The target is a bacterial BrnT family toxin.

Target sequence: MKLDGFEWDDGNWPKCAKHSVSKAEIEFVLMHTPMVMPDRSPVTQEARFNAVGVTEQGRHLFVVFTLRPRGEGMRLRPISARYMHEKEIKRYEQ

Starting minibinder sequence: QLPKFVFLDFRDPNAPLILKLLERMGARARGEPPPPLSPEEEARLRAYFASPEFQRQRRRLESLYDSLQ

This is the structural model for those sequences.
Amino acid sequence: MKLDGFEWDDGNWPKCAKHSVSKAEIEFVLMHTPMVMPDRSPVTQEARFNAVGVTEQGRHLFVVFTLRPRGEGMRLRPISARYMHEKEIKRYEQ
Amino acid sequence: QLPKFVFLDFRDPNAPLILKLLERMGARARGEPPPPLSPEEEARLRAYFASPEFQRQRRRLESLYDSLQ
């Protein structure tokens, strides 16, 4: 399995981002060793994952994403992204 | 016992196995049968979680949080 990039279209961009989170920030966090865990029991058949990481500017970002097959590889499809509050960060680092 | 999270580096040769572990964790949270792991895959995961790289990444995130206090 090989990462082939990101999947962006009108179905997820710009609606996945909150409070001016940029596409570049989402991609940076996902490509720089984020902490990842499974999403809670989603209603959909598609597995979702929660990612936590830090932007180049030092802000913590919470990203929900899915994996989308493409040929023999796959792409990351961001579903939602937001900046994290300090108390949330503390819970993830326990 | 399974960890609550992993650190995903897509350039790591273990990345496909880490993604499979994430799928397993999701399936159990939904009450579904998890995709099976071979004995070789289990050994690779044990080595990953015992590795200095995993511990360094855990400390990286903890240290960043502590600096924001």

All structures and binding effects described here were predicted by computation, and none is an experimental finding.

The first mutant put valine in place of Arg60, in the binder's third helix, and was predicted to bind about as tightly as the starting design. Neither side chain kept a steady contact with the target, which probably explains the indifference. The starting design remained the current lead.

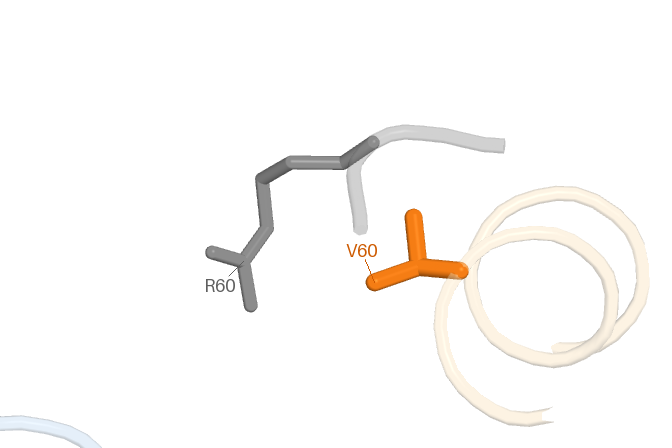
Valine (orange) in place of Arg60 (gray), with the old binder laid onto the new pose and no target residue (blue in other close-ups) near enough to draw. Throughout, dashed lines are the polar contacts of just the one model drawn; the text counts only contacts that most of the models share.

Valine in place of Leu19 and alanine in place of Gly26, both in the first helix, gave a mutant that was superior by the score. Leu19 had rested against the target's Leu67, whereas Val19 met its Met1. Gly26 had only grazed target Pro38, while the new methyl group reached target Phe49. Alanine also generally suits a helix better than glycine, but neither change was tested alone. Both were carried forward.

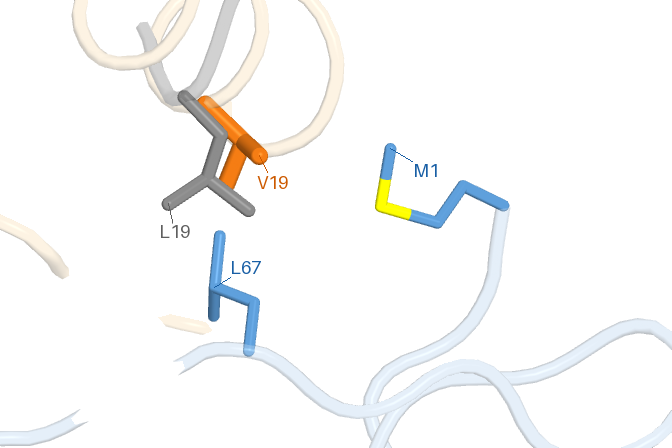
Valine in place of Leu19, with target Met1 and Leu67.

With threonine in place of Leu22 in the first helix and asparagine in place of Tyr65 in the third, the binder was predicted to bind far more weakly. Leu22 had touched target Val36 and Phe49; threonine kept only Phe49, which the binder's Ala26 no longer reached. Unlike the tyrosine, Asn65 engaged target Ile89, Lys90 and Glu93, hydrogen bonding to the glutamate. Lost nonpolar packing may have outweighed this and other new contacts, though the changes cannot be separated.

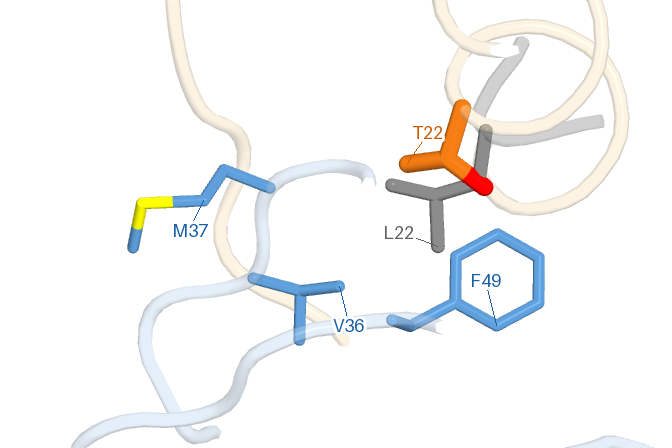
Threonine in place of Leu22, beside target Val36, Met37 and Phe49.

Valine in place of Leu22, on its own, was far inferior to the current lead by the score. It still touched target Val36 and Phe49, so the contacts alone do not explain the drop. A shorter, beta-branched side chain may fill the space less well and suit the helix poorly.

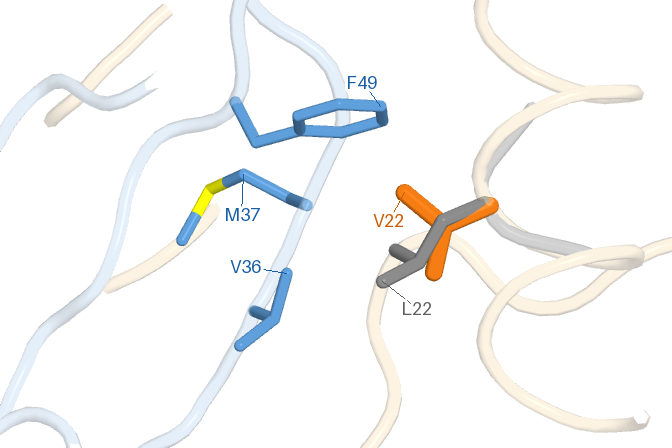
Valine in place of Leu22, with target Val36, Met37 and Phe49.

The next mutant combined leucine in place of Phe10, in the loop before the first helix, with asparagine in place of Arg60, and was predicted to bind more weakly. Leu10 retained target Leu3 and Leu76 and added Met31. In the current lead, however, Arg60 hydrogen bonded to the backbone of target Thr33, and asparagine did not. The binder's Ala26 also left target Phe49. Either loss could have contributed.

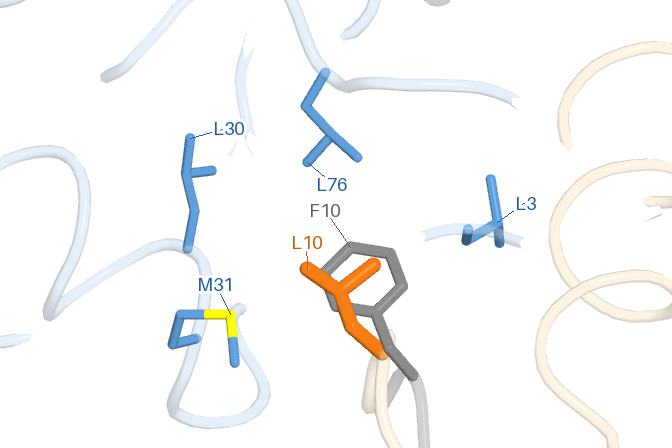
Leucine in place of Phe10, among target Leu3, Leu30, Met31 and Leu76.

Glutamate in place of Leu22 made predicted binding far weaker. The mutant could not be placed reliably on the target, so its contacts are unknown. A likely difficulty was the cost of burying a charge where leucine had covered the target's nonpolar Val36 and Phe49.

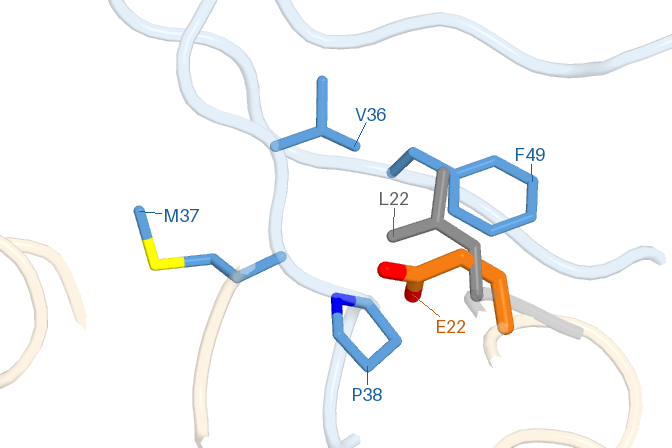
Glutamate in place of Leu22, with target Val36, Met37, Pro38 and Phe49.

A mutant with glutamine in place of Arg60 was inferior by the score. The hydrogen bond to target Thr33 disappeared, glutamine found no steady partner, and the binder shifted. Arginine's reach may have helped hold this pose, which would fit valine being harmless in the starting design, where that bond was absent.

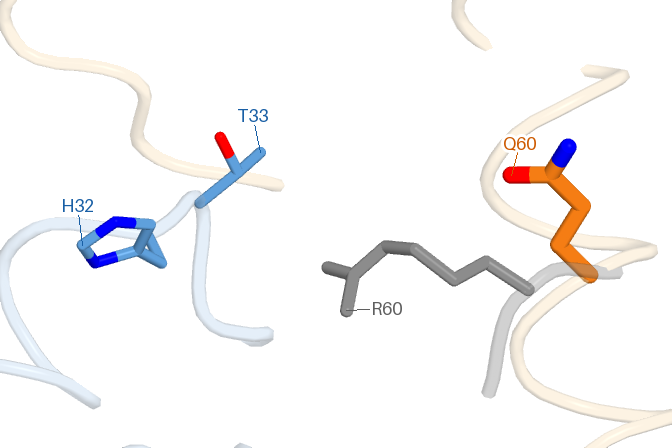
Glutamine in place of Arg60, near target His32 and Thr33.

Asparagine in place of Phe7, in the binder's opening loop, produced a mutant predicted to bind much more weakly. The ring had lain against target Met35, whereas asparagine only brushed that residue, Thr33 and Pro34. The binder's neighboring Val6 also lost its packing against target Val36. A small polar group seems a poor substitute for a ring covering methionine.

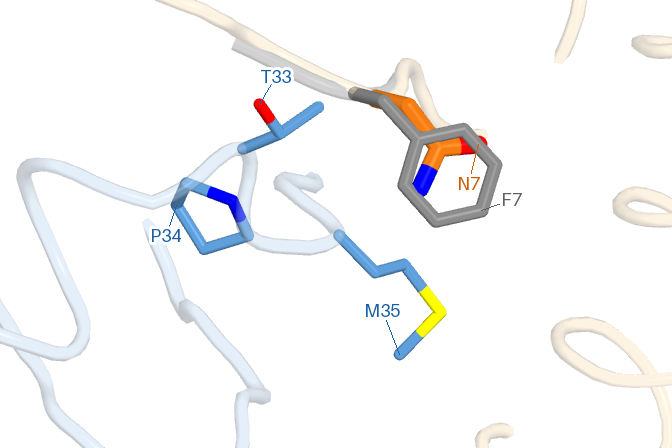
Asparagine in place of Phe7, alongside target Thr33, Pro34 and Met35.

Tyrosine in place of both Glu32, in the loop after the first helix, and Leu64, in the third helix, left the score about level. Position 32 gave up a marginal contact with target Gln45. Leu64 had hardly reached target His60, but Tyr64 settled among target Met35, Val52, Met84, Glu88, Arg91 and Tyr92 and hydrogen bonded to Glu88. The binder's Arg60 also bonded to the backbone of that Tyr92. The contacts do not explain why this brought no gain, and neither change was kept.

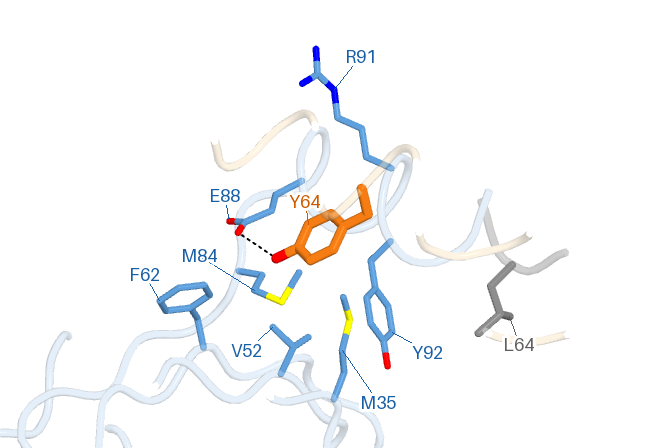
Tyrosine in place of Leu64, with the old binder laid onto the new pose, among target Met35, Val52, Met84, Glu88, Arg91 and Tyr92.

Aspartate in place of Leu8 together with serine in place of Asp9, both in the opening loop, was far inferior by the score. No dependable pose emerged. Leu8 had made a backbone hydrogen bond with target Pro34 and leaned on Val36, while Asp9 had touched target Thr33. A charge beside that nonpolar surface might have disrupted the backbone pairing, but the serine could also be responsible.

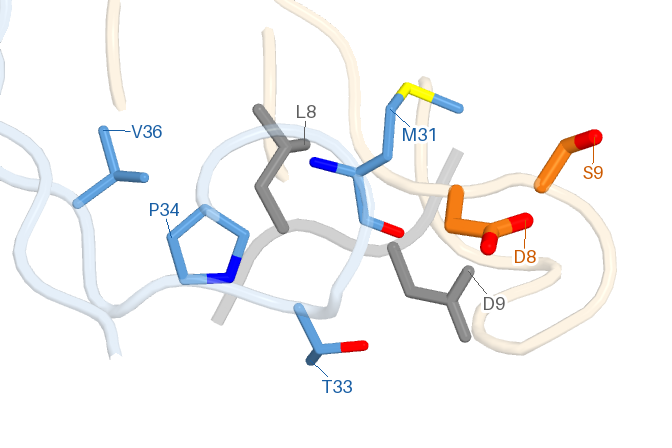
Aspartate and serine in place of Leu8 and Asp9, laid onto the earlier pose beside target Met31, Thr33, Pro34 and Val36.

With leucine in place of Phe7, the binder was predicted to bind more weakly. Leucine preserved the contact with target Met35 and cost less than asparagine had. That order suggests that nonpolar character helps here and that a broad aromatic face helps further.

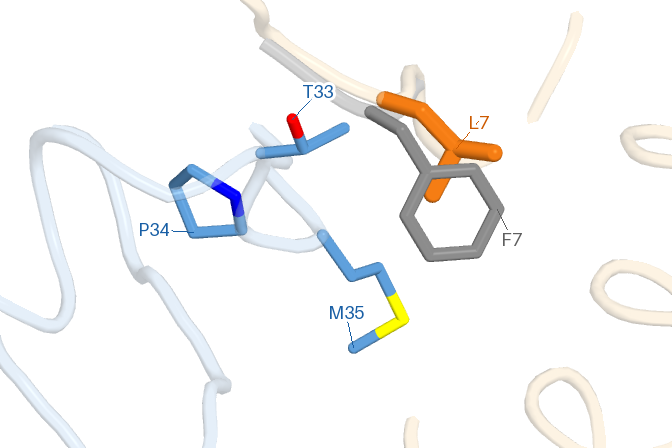
Leucine in place of Phe7, with target Thr33, Pro34 and Met35.

Methionine in place of Leu22 left predicted binding essentially unchanged. It held target Val36 and Phe49 and extended to Phe65, although the binder's Val6 lost its packing on target Val36. Of the replacements tried here, only this long, nonpolar one matched leucine, suggesting that both reach and hydrophobicity matter. The current lead kept Leu22.

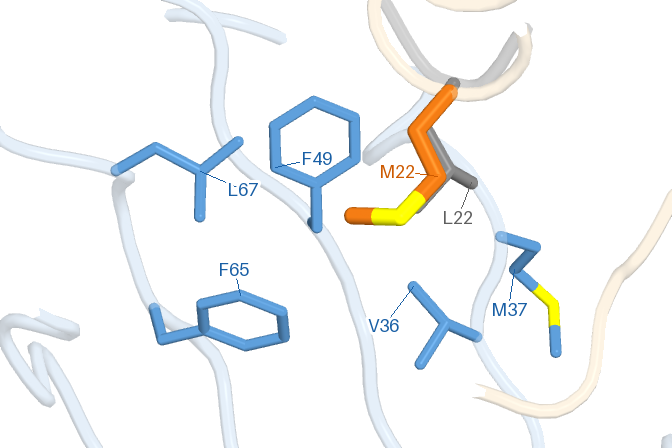
Methionine in place of Leu22, among target Val36, Met37, Phe49, Phe65 and Leu67.

The mutant with phenylalanine in place of Leu64 was predicted to bind more tightly. Where leucine had skimmed target His60, the ring nestled among target Met35, Val52, Met84, Glu88, Arg91 and Tyr92, and the binder's Arg60 gained a hydrogen bond to the Tyr92 backbone. Tyrosine had occupied the same site without benefit, perhaps because its hydroxyl was costly to bury or because the accompanying change offset a gain. This mutant became the current lead.

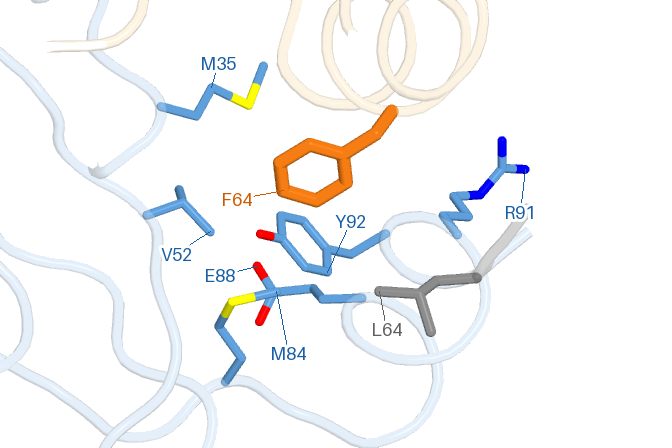
Phenylalanine in place of Leu64, with the old binder laid onto the new pose, among target Met35, Val52, Met84, Glu88, Arg91 and Tyr92.

Leucine in place of Phe10, this time alone, was superior by the score and was carried forward. Both side chains contacted target Leu3, Met31 and Leu76, but the binder's Arg11 now reached Met31 too. The smaller residue may have let the loop settle more comfortably. This casts suspicion on Asn60 in the earlier pairing, although the background had also changed since then.

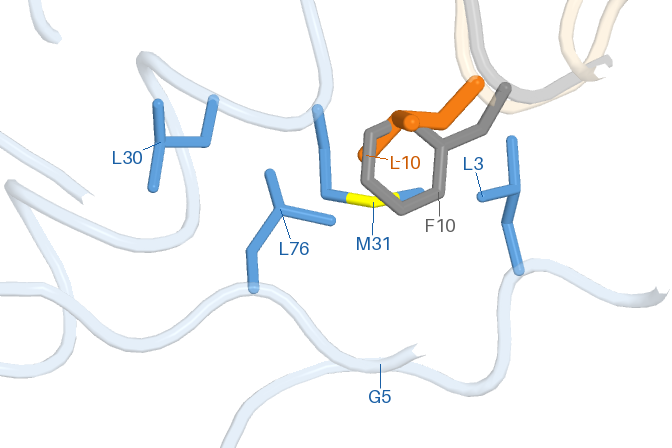
Leucine in place of Phe10, with target Leu3, Gly5, Leu30, Met31 and Leu76.

Predicted binding was far weaker with histidine in place of Phe64. Histidine left the site around target Met35 and Tyr92 and touched Val54 instead. The binder shifted, gaining some contacts but losing those of its Asp9 with target Thr33 and its Ala26 with target Phe49, along with the Arg60 hydrogen bond. The smaller, more polar ring apparently could not anchor the helix in the same way.

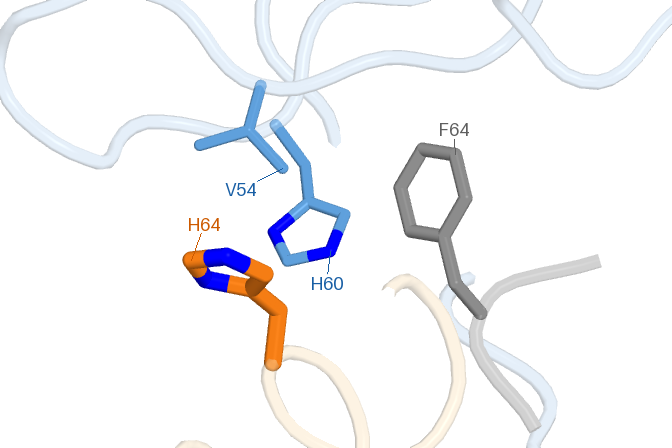
Histidine in place of Phe64, with the old binder laid onto the new pose, near target Val54 and His60.

Arginine in place of Gln57 and leucine in place of Glu62, both in the third helix, gave a mutant far inferior by the score. Neither original residue had a steady target contact, and of the new pair only Arg57 found one, at Thr33. Despite gains elsewhere, Arg60 lost its bond to target Tyr92, Phe64 lost target Arg91, and Leu68 lost target Met37. The pair may have disturbed how the helix sat.

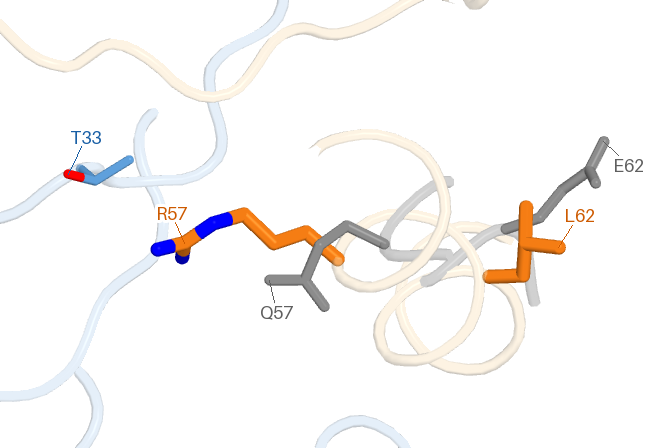
Arginine and leucine in place of Gln57 and Glu62, with target Thr33.

Phenylalanine in place of Ala29, in the first helix, scored about the same as the current lead and was not kept. Alanine had made no steady contact, while the ring reached target Pro38 and Arg40. That extra contact may have been too peripheral to matter.

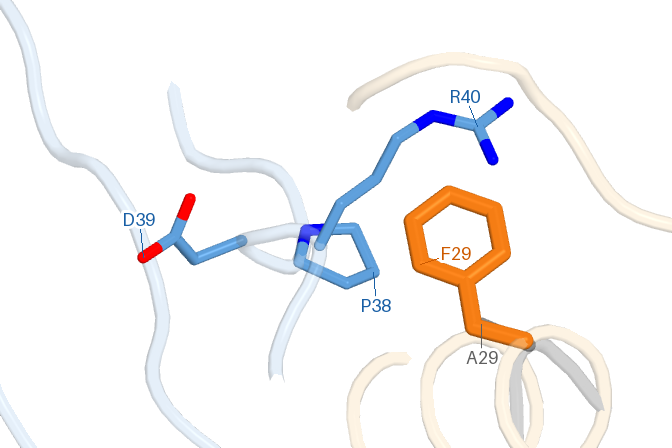
Phenylalanine in place of Ala29, beside target Pro38, Asp39 and Arg40.

Alanine in place of Pro39, in the binder's second helix, made no appreciable difference to predicted binding. This was consistent with neither residue steadily touching the target, and proline stayed.

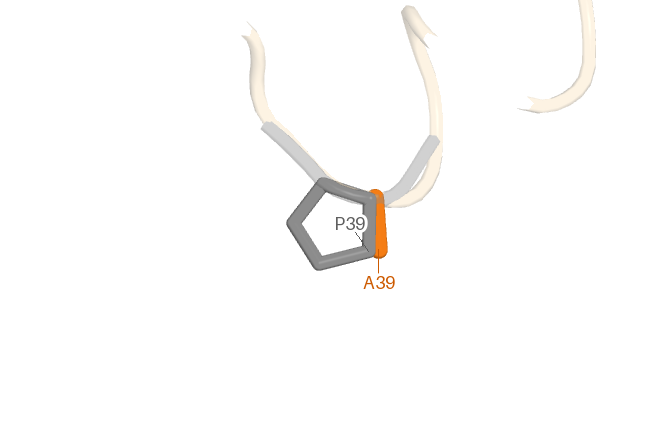
Alanine in place of Pro39, with no target residue close enough to draw.

The best design overall carried leucine in place of Phe10, valine in place of Leu19, alanine in place of Gly26 and phenylalanine in place of Leu64. It was predicted to bind far more tightly than the starting design, with a confidently modelled interface.

Final sequence: QLPKFVFLDLRDPNAPLIVKLLERMAARARGEPPPPLSPEEEARLRAYFASPEFQRQRRRLESFYDSLQ

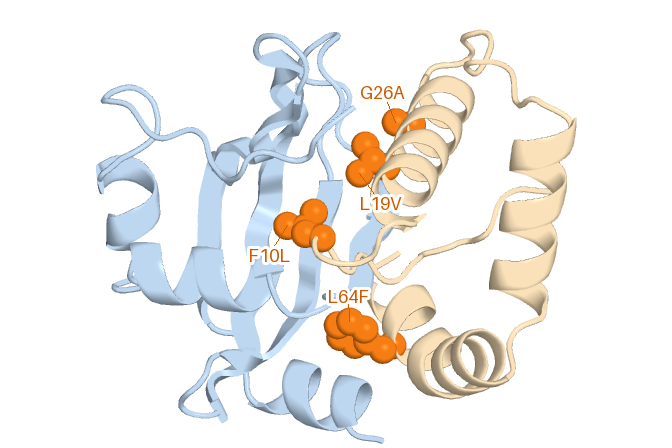
The final complex, with the target pale blue, the binder pale orange and the side chains that differ from the start as orange spheres.

For this target, the predictions favored a loop whose backbone, at binder positions 6 and 8, pairs with target Val36 and Pro34. Around that pairing, they preferred phenylalanine at 7 against target Met35 and leucine at 10 against target Leu3, Met31 and Leu76. In the first helix, position 22 called for leucine or methionine over target Val36 and Phe49, while Val19 and Ala26 were favored as a pair. In the third helix, phenylalanine did best at 64, among target Met35, Val52, Met84 and Tyr92, with the binder's Arg60 reaching the target backbone.

The predictions argued against short branched or charged residues at 22, losing the ring at 7, histidine at 64, and the paired changes tried at 8 and 9 or at 57 and 62. Extra contacts alone often brought nothing. What the predictions favored was nonpolar side chains of suitable size and shape, with the backbone pairing left intact.